# Fitting a minibinder to an archaeal TATA-box binding protein

This site poses a double chemical problem: an exposed strand edge offers backbone hydrogen bonds, while the sheet beside it presents nonpolar side chains to be shielded from water. The target is TATA-box binding protein (TBP) from Candidatus Micrarchaeota, and the binder has 69 residues. All structures and binding outcomes here are computed, not measured.

Target sequence: MVKAKNPKKVSKSKPVAKESVKERGNSSLDNPKINIQNIVVSADLHATIDLYSLSKDVKAVDYEPEQFPGAIFRVPESKAIILFKNGKMICTGSKTEKEVKEVLDYVSKVVSKFVVSLN

Starting binder: NFNFIMYVGSDGMVTIKYNGKIFVAKLYNEDGEMDEEFYDLMFEVIKSADDFDDDEIDYVIDIIFRLFQ

Co-folded model of the target and the binder:
Amino acid sequence: MVKAKNPKKVSKSKPVAKESVKERGNSSLDNPKINIQNIVVSADLHATIDLYSLSKDVKAVDYEPEQFPGAIFRVPESKAIILFKNGKMICTGSKTEKEVKEVLDYVSKVVSKFVVSLN
Amino acid sequence: NFNFIMYVGSDGMVTIKYNGKIFVAKLYNEDGEMDEEFYDLMFEVIKSADDFDDDEIDYVIDIIFRLFQ
């Protein structure tokens, strides 16, 4: 896919900008005319998850560990969660914080059946 | 609690809240591709939050970026 080209995969050591910013006038959160189109969060279930069993029982979950160690949990309305064996996850596609919480709650309930241990 | 939260605005600006700090970046450069500063910021945030190797992080960012479209 042509659009997958990043400018260059660069190993430049660029330090994380600490406290570097807050151009509040540039943040979309400060402008009421700008709609939030997508919210991405990282979250942690604090549990070890049997991703193989999860993917076998839940049709919306794709898991091919030889390609990528995380499972992709598809959620309706163009949402998704990237879920890892150690319980860390990245949730994307929600447009409000309320939706984020609803998606995380739903996915946590589904995933709870496949918890191997609590961390 | 979230290690990070990122908001993508209809103006193409991204606000990332991570580790008590706020970062703002453009999502797309002038050619319509992923902005290099945005990529570097996401890479550092994800690497700080998880124990992935660099190729795994690149793959995660690609998945996230595709879902913006």

The binder's first strand pairs with target residues 37–42, and its second helix lies across the sheet. Each round alters the parent sequence, the best design so far.

## Round 1: V8E/F23Q/D55E

Following V8E/F23Q/D55E, predicted affinity matches that of the parent sequence, which stays. Binder Glu8 keeps valine's backbone bonds to target Gln37 and Asn38, which need no particular side chain. The pose shifts, and binder positions 23 and 55 lose a faint contact with target Ser20 and a salt bridge to target Lys9, respectively.

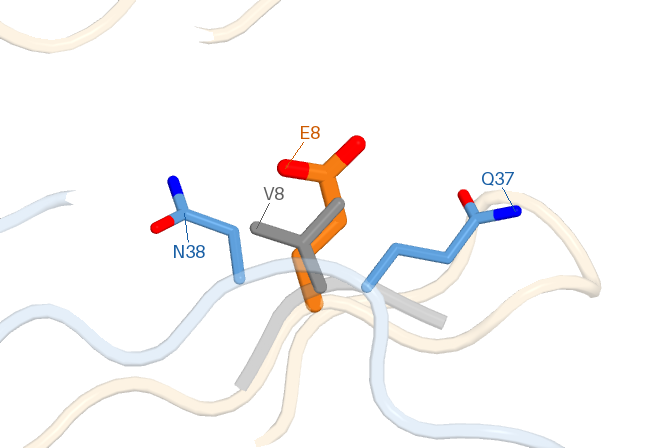
V8E near target Gln37 and Asn38, with the old side chain gray, the new one orange and target residues blue. Only one of the repeated predictions is pictured each time, with dashes for its possible hydrogen bonds; only those that persist from model to model count as bonds in the text.

## Round 2: S10D/Y59L/I63V

With S10D/Y59L/I63V in place, modelled binding stays level, and the changes are dropped. Binder Asp10 adds a hydrogen bond to target Asn35 but leaves Gln37. On the binder's second helix, Leu59 covers target Phe68 as tyrosine did, and Val63 touches target Phe68 and Ile82.

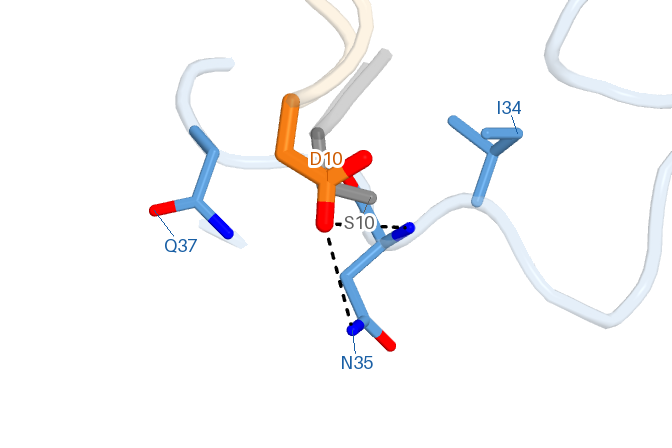
S10D beside target Ile34, Asn35 and Gln37.

## Round 3: F4L

The prediction for F4L is much weaker binding, so the parent sequence stands. Binder Phe4 lies against target Val40, Val41 and Ser42, bonding to Ser42 through its backbone. Leu4 pairs with Val40 instead, displacing binder Met6. This slipped strand register may explain the loss better than leucine itself does.

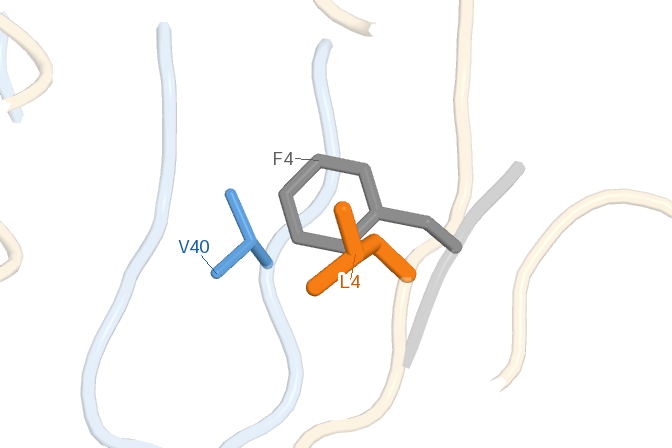
F4L near target Val40, with the old binder overlaid on the new pose.

## Round 4: M6W

Given M6W, the binder is expected to bind far less readily, and methionine stays. Binder Trp6 keeps the backbone pairing and packing with target Val40, but the pose moves and contacts with target residues 27–29 disappear. The rigid indole may be too bulky for this spot.

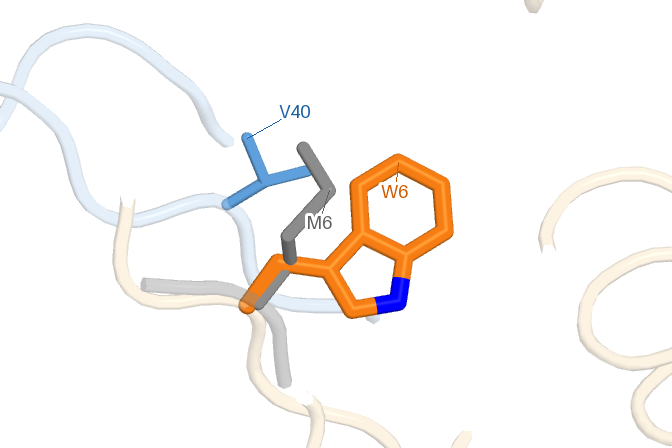
M6W beside target Val40.

## Round 5: F4S

After F4S, computed affinity decreases sharply, and the parent sequence is kept. Binder Ser4 retains the backbone bonds to target Ser42 and adds a hydrogen bond there, but abandons the ring's packing on target residues 40–42. A small polar group apparently cannot replace that cover.

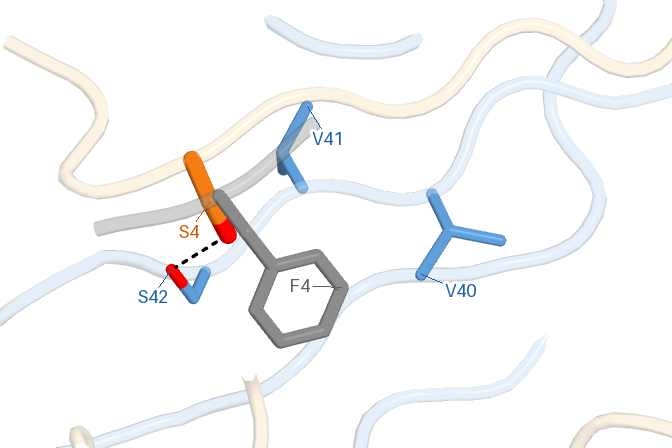
F4S beside target Val40, Val41 and Ser42.

## Round 6: V8N/S10D/E44G

With V8N/S10D/E44G, predicted binding falls steeply, and the set is discarded. Binder Asn8 and Asp10 keep their backbone pairing, while Gly44 loses glutamate's contact with target Val16. The pose shifts, pulling binder Phe4 off target Val40. Glycine may destabilize the binder's first helix, but no change is isolated.

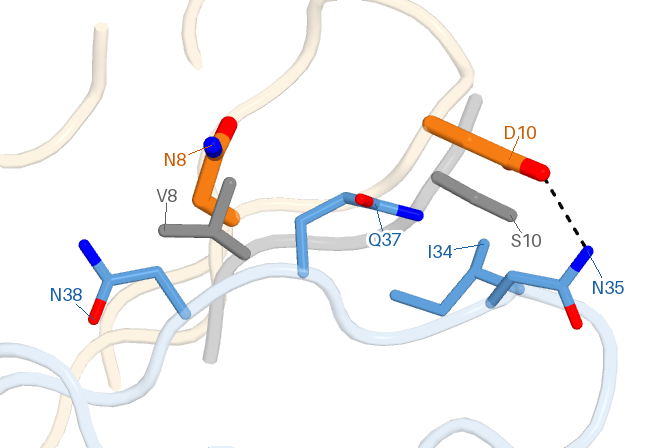
V8N and S10D near target Ile34, Asn35, Gln37 and Asn38.

## Round 7: Y7M/M34H/F68V

For Y7M/M34H/F68V, the prediction is greatly reduced binding, so the parent sequence remains. Binder Tyr7 packs on target Leu29, Ile36 and Ile39 and hydrogen-bonds to target Glu97; methionine, lacking ring and hydroxyl, keeps only Ile39. Binder Val68 loses target Val40, and position 34 has no lasting contact either way. Losing tyrosine is a plausible but unproven cause.

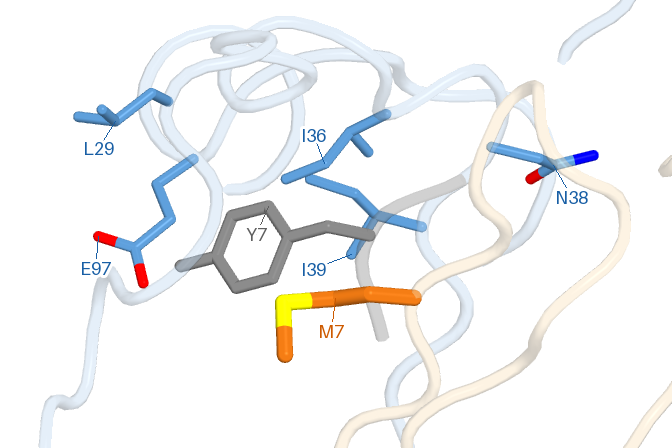
Y7M among target Leu29, Ile36, Asn38, Ile39 and Glu97.

## Round 8: F68I

Carrying F68I, the binder is predicted to bind more readily, and this becomes the parent sequence. Near the end of the binder's second helix, Ile68 keeps phenylalanine's contact with target Asn38 but gives up Val40. Neighboring binder Leu67 now reaches target Ala80, so the smaller side chain may let the helix seat better.

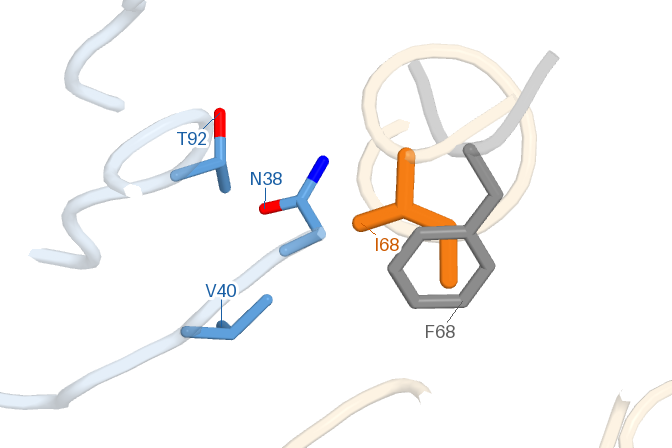
F68I near target Asn38, Val40 and Thr92.

## Round 9: I68D

Following I68D, modelled affinity decreases relative to the parent sequence, so isoleucine stays. Binder Asp68 loses the packing on target Asn38, and the pose shifts. A short, charged side chain probably prefers water to this surface.

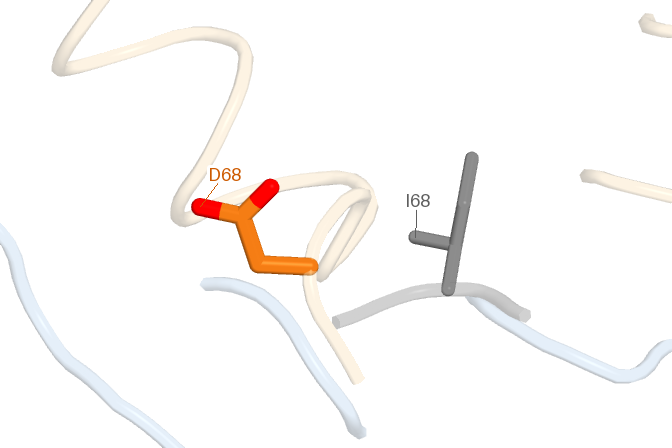
I68D, with the old binder overlaid on the new pose and no target residue close enough to draw.

## Round 10: G9Y/D50F/I63L

With G9Y/D50F/I63L in place, predicted binding rises, and all three changes enter the parent sequence. On the binder's first strand, Tyr9 packs on target Ile34 and Ile36, which glycine only grazed. In a binder loop, Phe50 trades aspartate's hydrogen bond to target Asn86 for packing on target Phe84 and Ile90, still touching Lys88. Binder Leu63 adds target Ile72 to its contacts with Phe68 and Ile82.

Each change covers more nonpolar surface, a likely source of the gain, though their individual shares are unknown.

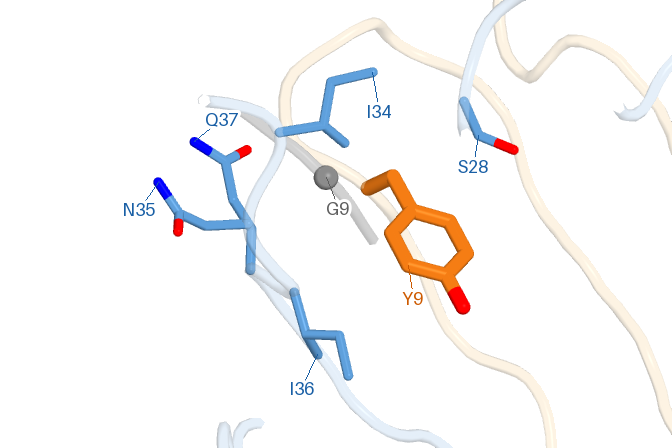
G9Y beside target Ser28, Ile34, Asn35, Ile36 and Gln37.

## Round 11: D11N/V24I/L41T

The prediction for D11N/V24I/L41T is essentially unchanged binding, and the parent sequence holds. Binder Asn11 rests on target Ile34 as aspartate did, suggesting that the charge is dispensable. The pose shifts, with binder Ile24 losing target Val21 and Thr41 losing a marginal contact with target Val16.

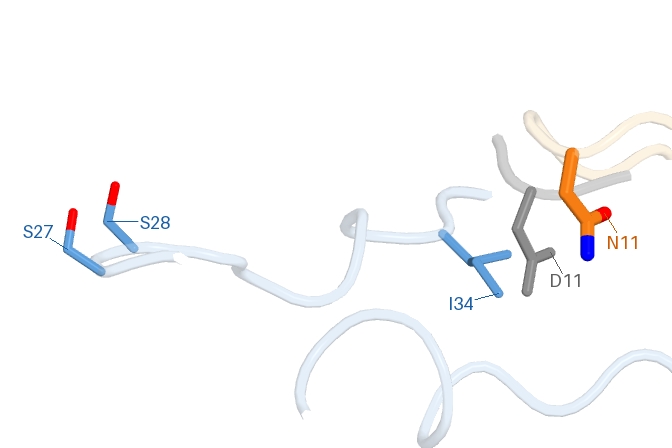
D11N near target Ser27, Ser28 and Ile34.

## Round 12: R66L

Given R66L, the binder is expected to bind as before, so arginine remains. Although position 66 lies on the binder's second helix, neither side chain touches the target consistently. Added hydrophobicity seems to have nothing to cover.

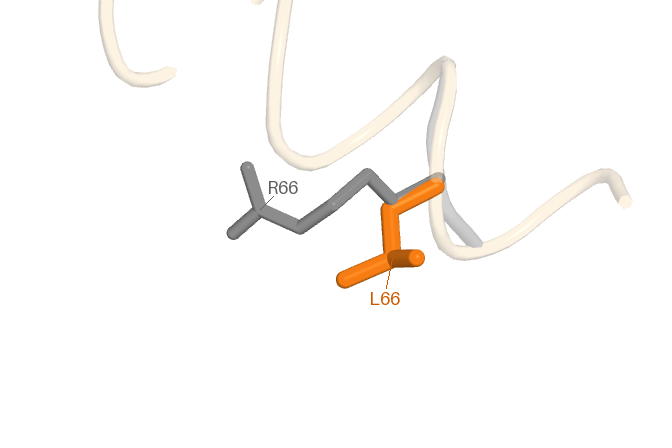
R66L, with no target residue close enough to draw.

## Round 13: F2R

After F2R, computed affinity is maintained, and the change is set aside. Binder Phe2 packs on target residues 41–43 and Leu104, whereas arginine only brushes Ser42. Binder Asn3 gains contact with target Ser42, which may compensate, but the contacts do not fully explain this tolerance.

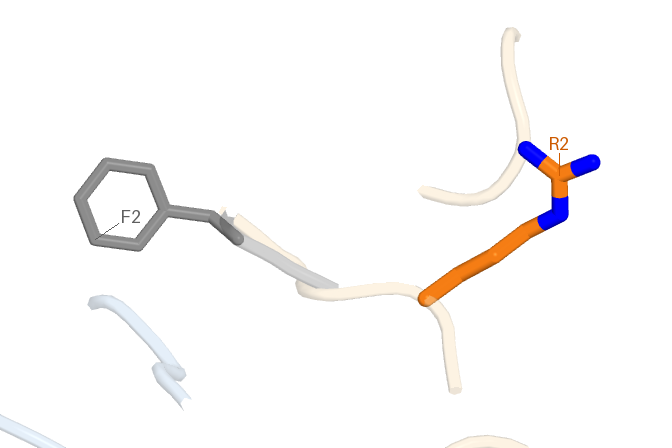
F2R, with the old binder overlaid on the new pose and no target residue close enough to draw.

## Round 14: V24A

With V24A, modelled binding stays level, and valine is kept. On the binder's third strand, packing on target Val21 gives way to a backbone bond with target Lys18. This target loop may be flexible enough to accept either arrangement.

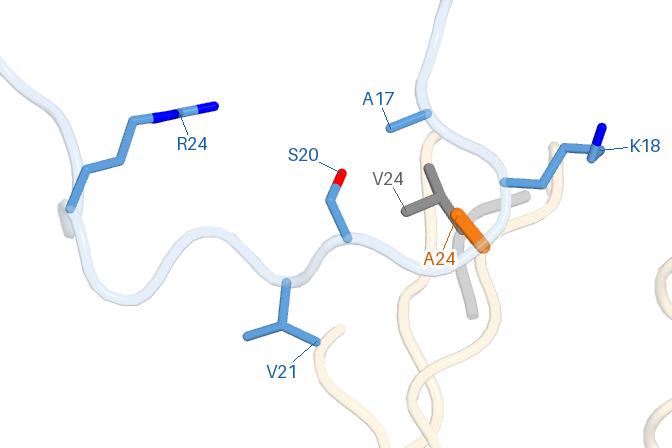
V24A near target Ala17, Lys18, Ser20, Val21 and Arg24.

## Round 15: F4L/K26R/Y39R

For F4L/K26R/Y39R, the prediction is little effect on binding, so the parent sequence stays. Binder Arg26 and Arg39 make no persistent contact. Binder Leu4 loses the ring's packing but, unlike in round 3, keeps its backbone bonds to target Ser42. The newer parent sequence may hold the register better, though the accompanying changes could also contribute.

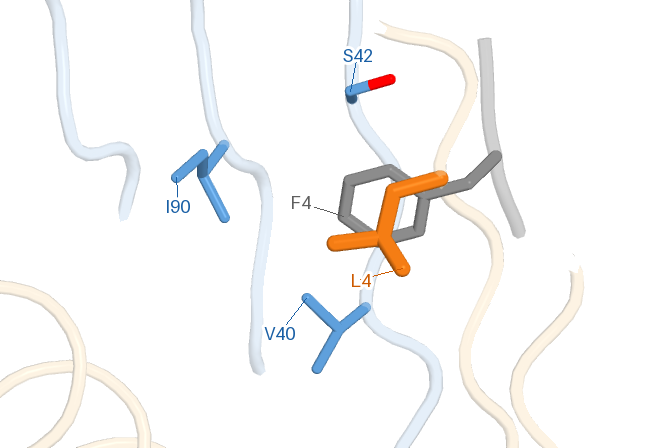
F4L near target Val40, Ser42 and Ile90.

## Round 16: I46S

Carrying I46S, the binder is predicted to bind about as readily, and the change is dropped. Ile46, on the binder's first helix, only skims target Ile90, and serine loses touch with it. That contact probably contributes little.

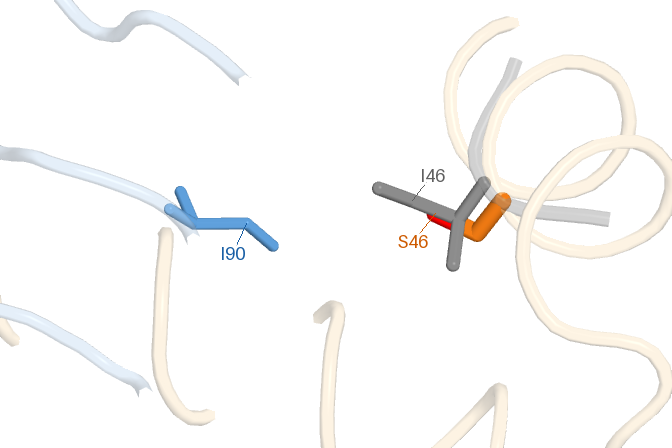
I46S near target Ile90.

## Round 17: V24W

Following V24W, predicted affinity is maintained, as is the parent sequence. Binder Trp24 leaves target Val21 and merely grazes target Lys18, which gains a salt bridge to binder Glu37. Side-chain size appears to matter little at position 24.

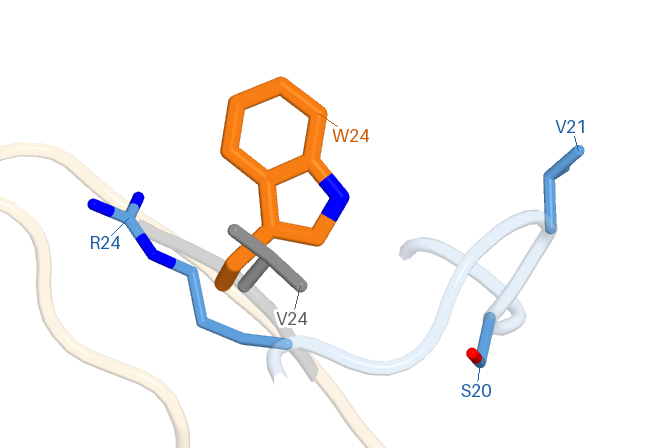
V24W near target Ser20, Val21 and Arg24.

## What this target wants from a binder

The best design comes from round 10 and carries G9Y/D50F/I63L/F68I. It is predicted to bind far better than the start, with a confidently modelled interface.

Final binder: NFNFIMYVYSDGMVTIKYNGKIFVAKLYNEDGEMDEEFYDLMFEVIKSAFDFDDDEIDYVIDLIFRLIQ

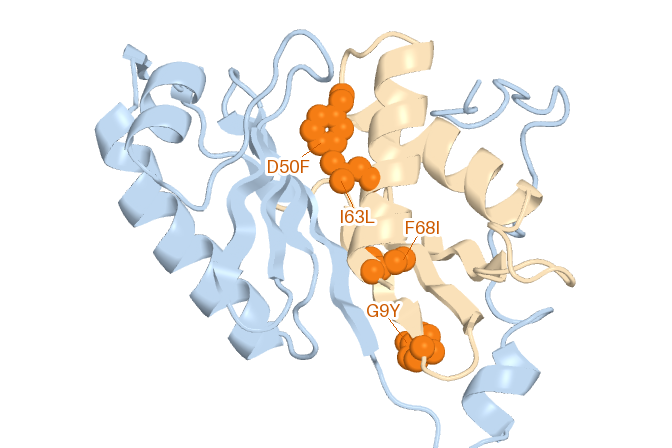
The final complex, with the target pale blue, the binder pale orange and side chains that differ from the start as orange spheres.

The predictions favor a binder strand held in register, with positions 4, 6, 8 and 10 bonding through their backbones to target Ser42, Val40, Gln37/Asn38 and Asn35. Along that strand, phenylalanine is the safest choice at 4, and flexible methionine suits 6. Binder Tyr7 and Tyr9 cover the target's isoleucines, with Tyr7 also bonding to target Glu97.

Across the sheet, they favor nonpolar side chains: binder Phe50 against target Phe84 and Ile90, Leu63 against target Phe68, Ile72 and Ile82, and Ile68 against target Asn38. Support for positions 7, 9, 50 and 63 comes only from combined changes.

The predictions disfavor serine at binder position 4, tryptophan at 6, aspartate at 68 and changes that slip the strand register. Binder positions 2, 24, 46 and 66 tolerate the substitutions tried but gain nothing from them.